Researcher: This site on DecR, a bacterial transcriptional activator, sets a strand with backbone hydrogen bonds to offer beside a helix carrying both greasy and charged side chains. How does an 82-residue minibinder satisfy both?

The target is: MSDADLAPAVLDASRRLDAIDRKILTVLQDDASLSVAEIGDRVGLSSTPCWKRIQRLEAEGIILRRVALVDQNKIGLGITVFVSVESGDHSDAWLKKFANAVSAMPEVMEFYRMAGDVDYMLRVVVADMQNYDVFYKKLISAVALKNVTSRFAMEKIKSVTALPVPTLNPA

The starting binder is: MRIVLRLGDDFEDRLEEAFDEIYDIIEKAASSGEDFEVIVEYSGKNKNFSKLFKEFYKFYTDIWRRFGGRGIRLDFELKIHF

Folding the sequences together gives this model.
């Protein structure tokens, strides 16, 4: 297939990040406390060009923000529950009310609209089952629901924030 | 093995006994290396779930502590129908 078969904008979009950018993103996602000089050493740049690349990645919204990672068990949030929700109501008004209510709940770490047999999926963290009951009461009072299924995570085998930065190089 | 416990409005009176009976079944299955899944379903008008959550949590954490890590698949699900 020749290059003439692809629109220039599609080709340009697929090449937005270069190899150095990808290394910077990998390094920062592992440890954002590194200095610009330390990041540069790892990616093969001096401080000034490294700094310029980081500033561009932030300005373009590729780097969203920098945060500390916290061990949920050491701060007493030892229970993780995956909550599946089936709605009996698919109106926009119902969804807006539900989404607003759930998004405001600090116990909800993730909230997805699902394809398939269930309509929504929540990842919920709480300190104990008394706190889960408090959360649950907020959830079921927010809107009318059809079925709510709780599945408790027994062991967190892997939980990472670092995204695997796609490579343009062939395998 | 799949075990389904269906609860109605009288669940508070039966909950501990029901979990004890299921525990005995699971203990035998786990001793023979059999995988198991426990589904607790509630359909009723009583919406005070404090005791259900507490007893379910105690039940599955006890099972996990005893039989987790033996290469046996252990799945637990609590489903409430409204």
């Amino acid at each position: 297939m020749s290059d003439a078969d692809l629109a220039p904008a599609v080709l340009d979009a697929s090449r937005r990040l270069d190899a150095i950018d990808r290394k910077i993103l990998t390094v920062l996602q592992d440890d954002a406390s590194l200095s610009v000089a330390e990041i540069g050493d790892r990616v093969g740049l001096s401080s000034t060009p490294c700094w310029k690349r980081i500033q561009r990645l932030e300005a373009e919204g590729i780097i969203l923000r920098r945060v500390a990672l916290v061990d949920q068990n050491k701060i007493g949030l030892g229970i993780t529950v995956f909550v599946s929700v089936e709605s009996g109501d698919h109106s926009d008004a119902w969804l807006k009310k539900f989404a607003n209510a759930v998004s405001a709940m600090p116990e909800v770490m993730e909230f997805y609209r699902m394809a398939g047999d269930v309509d929504y999926m929540l990842r919920v963290v709480v300190a104990d089952m008394q706190n889960y009951d408090v959360f649950y009461k907020k959830l079921i009072s927010a809107v009318a629901l059809k079925n709510v299924t709780s599945r408790f995570a027994m062991e967190k085998i892997k939980s990472v924030t670092a995204l695997p930065v796609p490579t343009l190089n062939p395998a | 093995m799949r075990i389904v416990l269906r609860l109605g409005d009288d669940f508070e009176d039966r909950l501990e006994e029901a979990f004890d009976e299921i525990y005995d079944i699971i203990e035998k299955a786990a001793s023979s290396g059999e995988d198991f899944e426990v589904i607790v379903e509630y359909s009723g008008k009583n919406k005070n779930f404090s005791k259900l959550f507490k007893e379910f949590y105690k039940f599955y954490t006890d099972i996990w502590r005893r039989f987790g890590g033996r290469g046996i698949r252990l799945d637990f699900e609590l489903k409430i129908h409204f």

Modeller: It pairs its third strand with the target's strand and lays its second helix across the neighbouring side chains. All structures and outcomes here are computed, not measured. Each candidate is compared with the parent sequence, the best design so far.

Researcher: Binder Phe49, in the second helix, touches target Tyr136, while binder Glu77, in the third strand, meets target Thr149 and forms a salt bridge with Arg151. Is F49R with E77N a predicted improvement?

Modeller: No, a large step backward. No reliable pose emerges. Putting a charge in place of a packing ring may be responsible, but the acid is lost at the same time.

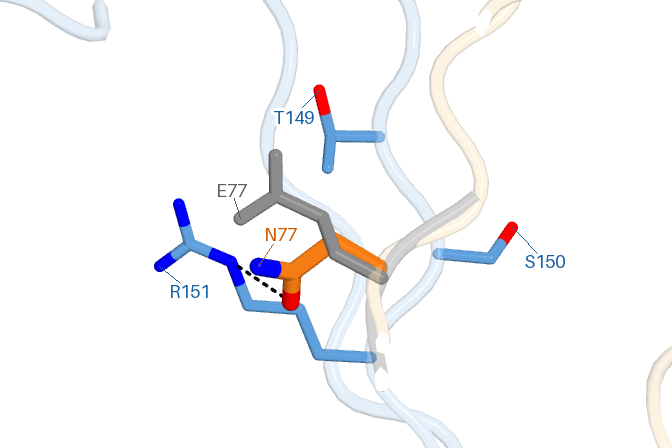
E77N beside target Thr149, Ser150 and Arg151, with the old side chain gray, the new one orange and target residues blue. Dashes in these pictures mark polar contacts in a single prediction; only those that persist from model to model count as bonds in the text.

Researcher: Binder Phe53, a turn along from Phe49, lies against target Met129, Tyr132, Asp133 and Tyr136. Would F49L with F53L bind less well?

Modeller: Yes, less well in the prediction. Binder Leu49 makes no lasting contact, and Leu53 keeps only target Asp133 and Tyr136. Leucine is greasy, but apparently covers this helix less fully than a ring.

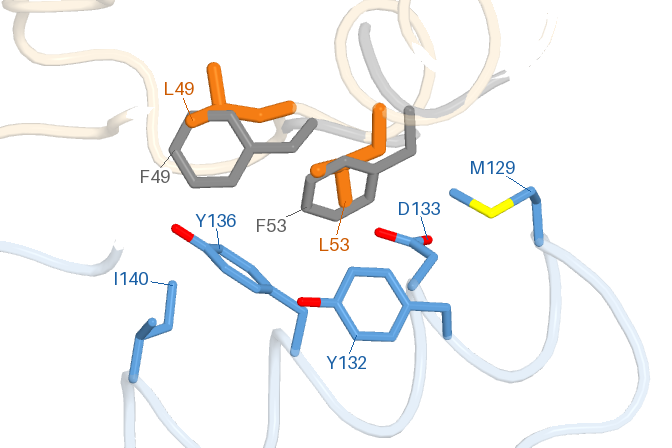
F49L and F53L near target Met129, Tyr132, Asp133 and Tyr136.

Researcher: Further along the binder helix, Tyr57 touches target Ile79 and Met129. Does F53V with Y57L bind more tightly or more loosely?

Modeller: Far more loosely, as modelled. The binder has no dependable placement, plausibly because shrinking both rings removes too much packing around target Met129.

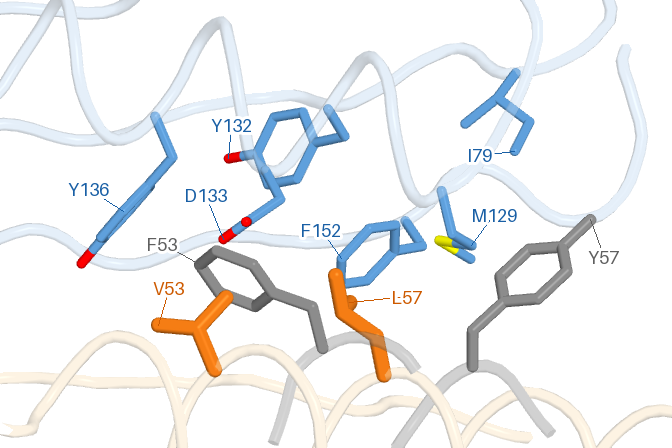
F53V and Y57L near target Ile79, Met129, Tyr136 and Phe152.

Researcher: Binder Ser50, in the helix, grazes target Asp133, and binder His81, in the strand, touches and hydrogen-bonds to target Asn147. Does S50L with H81F reduce binding?

Modeller: No, predicted binding increases, and both changes enter the parent sequence. Leu50 rests against target Gln130 and Asp133, while Phe81 meets Asn147 without the hydrogen bond. Binder Lys54 and Thr61 also gain contact with target Met129 and Met154, respectively. Broader packing probably helps, though neither change can be credited alone.

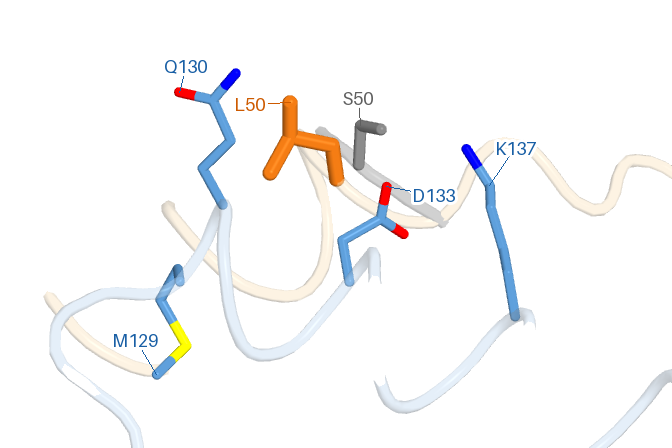
S50L near target Met129, Gln130, Asp133 and Lys137.

Researcher: The binder's terminal Phe82 nestles among target Tyr136, Ile140, Lys146 and Val148. Is the effect on affinity of F82N, with the reversal F81H, positive, negative or null?

Modeller: Strongly negative, by prediction. His81 regains its bond to target Asn147, and binder Lys79 gains a salt bridge to target Glu86. But Asn82 keeps only a backbone bond to target Lys146, so vacating that hydrophobic patch is the likely cost.

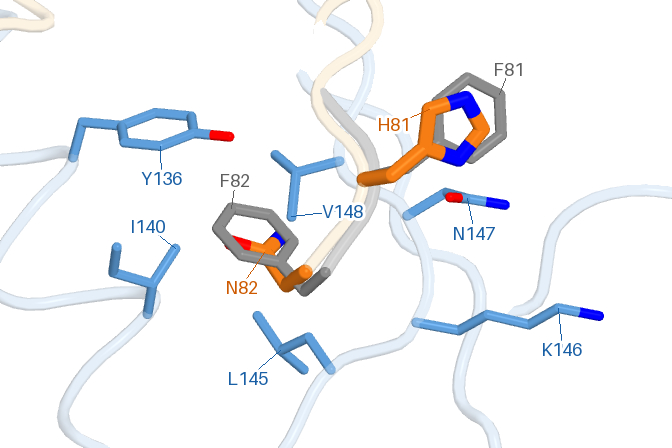
F81H and F82N near target Tyr136, Ile140, Lys146 and Asn147.

Researcher: Binder Lys47, in a loop, brushes target Lys137 and Ile140, and binder Leu78 pairs its backbone with target Ser150. Is K47T with L78T predicted to improve things?

Modeller: No, it is a big step backward. Thr47 still brushes Lys137 and Thr78 keeps the pairing, yet binder Phe56 loses its packing on target Phe152, Tyr60 its hydrogen bond there, and Thr61 its contact with target Met154. Perhaps Leu78 supports the binder helix from within.

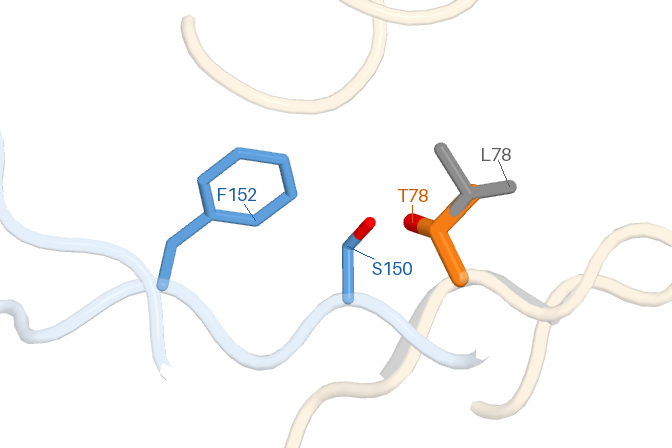
L78T beside target Ser150 and Phe152.

Researcher: Binder Ile80, in the strand, touches target Tyr136 and pairs with the backbone of Val148. Would I80G bind less well, together with E77D, which shortens the acid facing target Arg151?

Modeller: Yes, it is expected to bind far less well. There is no trustworthy pose. Glycine removes the side chain and may loosen the pairing strand.

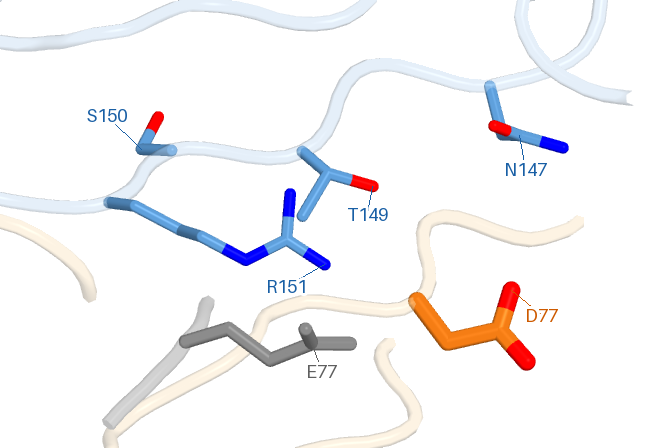
E77D, laid onto the parent's pose, near target Thr149, Ser150 and Arg151.

Researcher: Next door, binder Lys79 lies against target Asn147 and Thr149. Is binding tighter or looser with K79F and I80E?

Modeller: Much looser in the prediction, again without a settled pose. A charge may be poorly tolerated where isoleucine meets target Tyr136, although Phe79 could contribute.

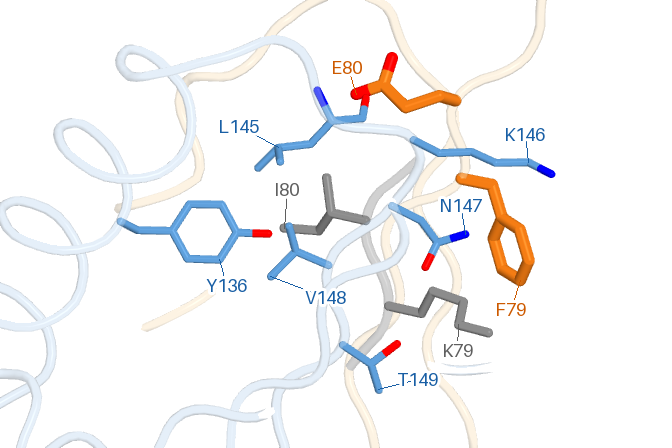
K79F and I80E, laid onto the parent's pose, near target Tyr136, Asn147, Val148 and Thr149.

Researcher: In the parent sequence, Tyr57 touches target Ile79, Met129 and Phe152. Does Y57W, with I80L facing target Tyr136, reduce binding?

Modeller: Yes, computed binding falls sharply. Both new residues keep the old contacts, and Trp57 adds target Met154. However, binder Lys54 leaves target Met129, and binder Tyr60 leaves target Phe152. The larger ring may crowd its neighbours, or leucine may suit the strand less than isoleucine.

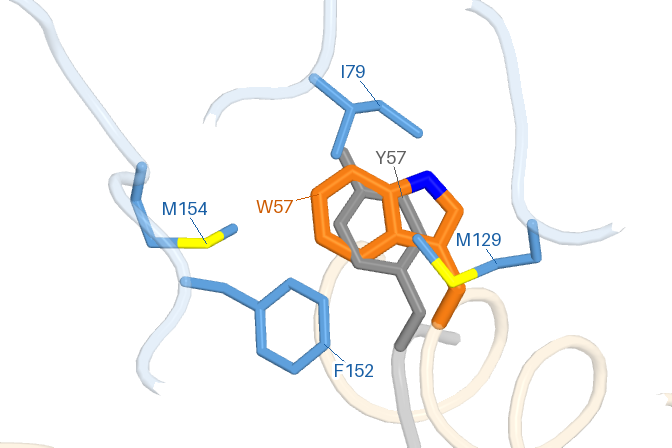
Y57W among target Ile79, Met129, Phe152 and Met154.

Researcher: Binder Phe53 spans the target helix, and Lys54 touches target Met129. What is the effect of F53H with K54V on affinity?

Modeller: About null, as predicted, so the parent sequence stays. His53 keeps the ring's contacts and hydrogen-bonds to target Asp133, while Val54 hardly reaches Met129. A flat ring seems to serve at 53 even when polar.

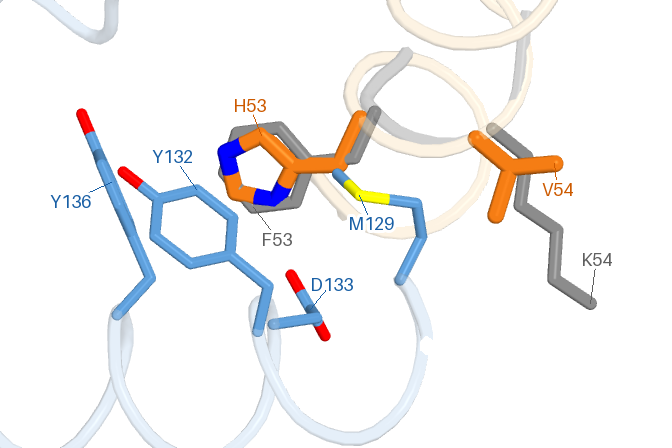
F53H and K54V near target Met129, Tyr132, Asp133 and Tyr136.

Researcher: Binder Tyr60, in the helix, touches target Phe152 and Met154 and hydrogen-bonds to the Phe152 backbone. Is Y60L, with F49Y facing target Tyr136, a predicted improvement?

Modeller: Yes, an improvement, and both changes are carried forward. Tyr49 reaches target Ile140 as well as Tyr136, Leu60 keeps both packing partners without the hydrogen bond, and binder Leu50 gains target Met129. Wider coverage of the target helix may explain it, but the changes are not separated.

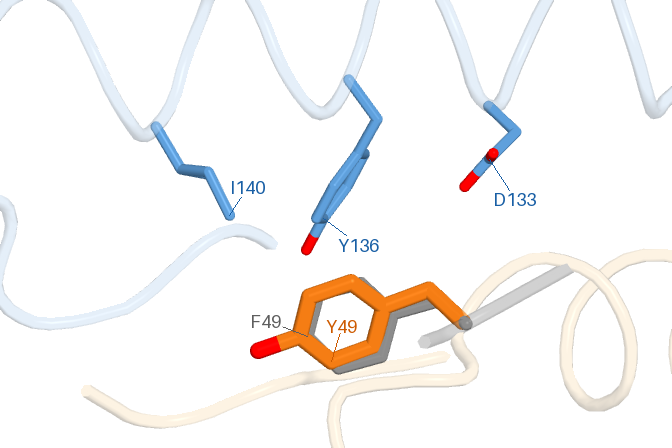
F49Y near target Asp133, Tyr136 and Ile140.

Researcher: Binder Phe82 now touches target Tyr136, Ile140, Asn147 and Val148. Would F82H, with K54R beside target Met129, bind less well?

Modeller: No, about as well in the model, and the candidate is not kept. Arg54 still meets Met129. His82 retains packing against Tyr136 and Ile140 and hydrogen-bonds to Tyr136, which may offset its lost strand packing.

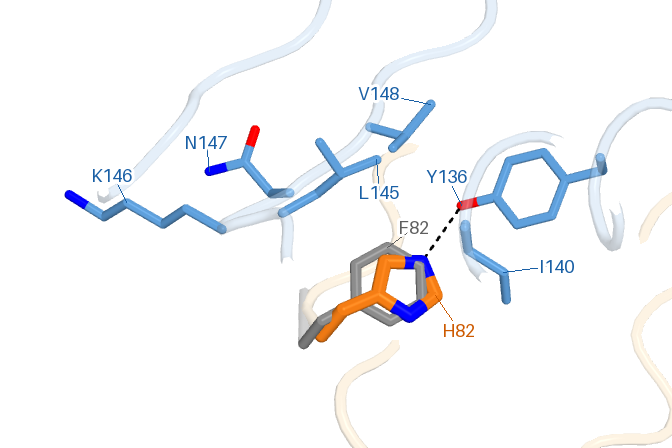
F82H near target Tyr136, Ile140, Lys146 and Val148.

Researcher: Binder Arg73, in a loop, has no stable target contact, while Glu77 holds the salt bridge to target Arg151. Does R73P with E77S bind more tightly or more loosely?

Modeller: Neither; predicted binding is similar, and the parent sequence stands. Pro73 makes no lasting contact either, and Ser77 touches Arg151 without the bridge, suggesting that this charge pair is dispensable.

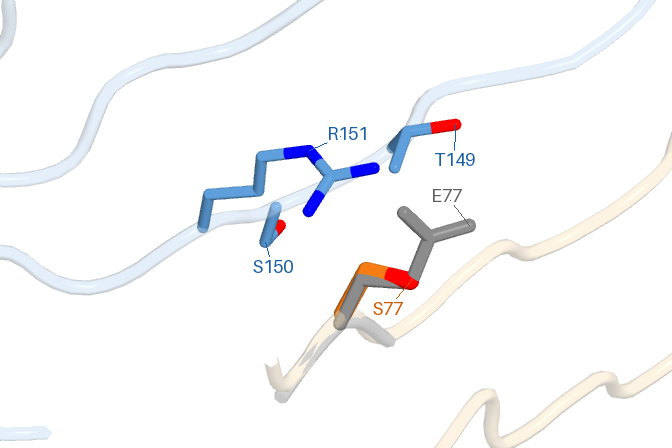
E77S beside target Thr149, Ser150 and Arg151.

Researcher: Binder Leu78 pairs with target Ser150, and Phe82 sits against target Tyr136 and Ile140. Does L78Q with F82L reduce binding?

Modeller: Yes, greatly, as modelled. The binder shifts: Gln78 bonds to target Tyr136 and the Val148 backbone, while Leu82 moves to target Ala144. The original side chains probably help hold the strands in register.

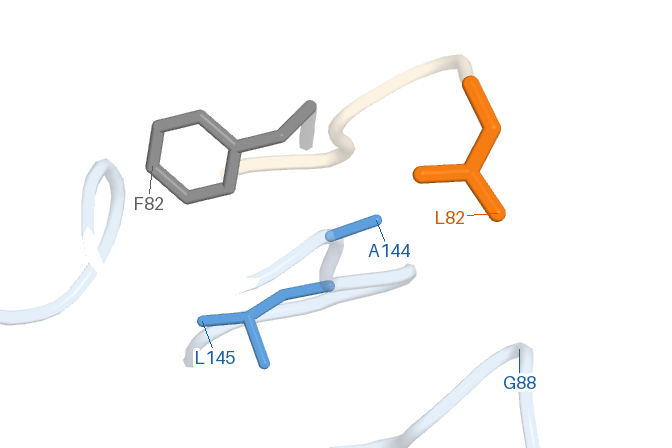
F82L, with the old binder laid onto the new pose, near target Gly88, Ala144 and Leu145.

Researcher: With binder Lys54 on target Met129, and Glu77 on target Thr149 and Arg151, is the effect of K54G with E77D positive, negative or null?

Modeller: Negative for predicted affinity. Asp77 keeps its contacts and the salt bridge, whereas Gly54 scarcely meets Met129. Since valine also loses most of that contact in a tolerated candidate, glycine's tendency to destabilize helices is the likelier cause.

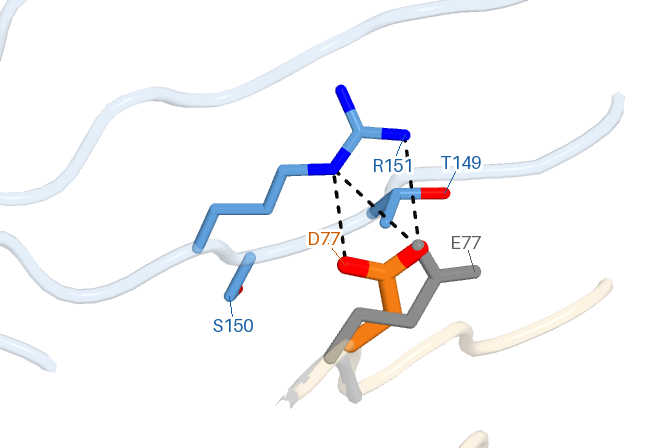
E77D beside target Thr149, Ser150 and Arg151.

Researcher: Which design comes out best overall?

Modeller: The one carrying F49Y, S50L, Y60L and H81F. It is predicted to bind far better than the start, with a confidently modelled interface.

Its sequence is: MRIVLRLGDDFEDRLEEAFDEIYDIIEKAASSGEDFEVIVEYSGKNKNYLKLFKEFYKFLTDIWRRFGGRGIRLDFELKIFF

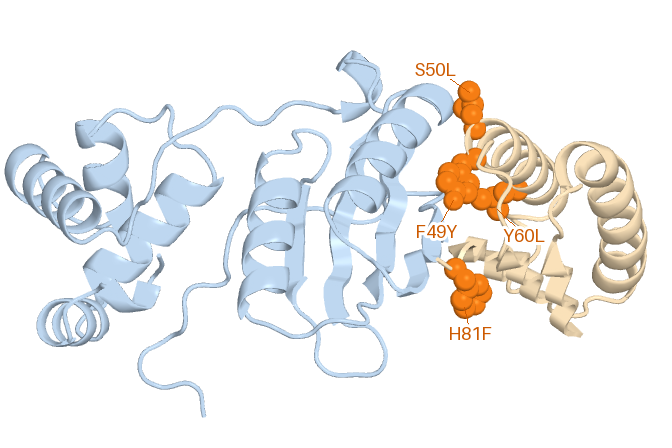
The final complex, with the target pale blue, the binder pale orange and side chains that differ from the start as orange spheres.

Researcher: What does this target want from a binder?

Modeller: The predictions favor broad, mostly hydrophobic packing beside a paired strand. Binder positions 49, 53 and 82 do best with rings around target Tyr136, and histidine appears acceptable at 53 or 82. Binder Leu50 extends coverage of the target helix, while Phe56, Tyr57, Leu60 and Trp64 cover the patch around target Phe152 and Met154.

Binder positions 78, 80 and 82 supply the backbone pairing, with leucine favored at 78, isoleucine at 80 and phenylalanine alongside at 81. The salt bridge at 77 and the side-chain hydrogen bonds at 60 and 81 look optional.

Because the changes come in pairs, the warnings are inferences: avoid losing the rings at 49, 53 and 82, polar residues at 78, charge at 80, glycine in the contacting helix or strand, and Trp57 combined with Leu80.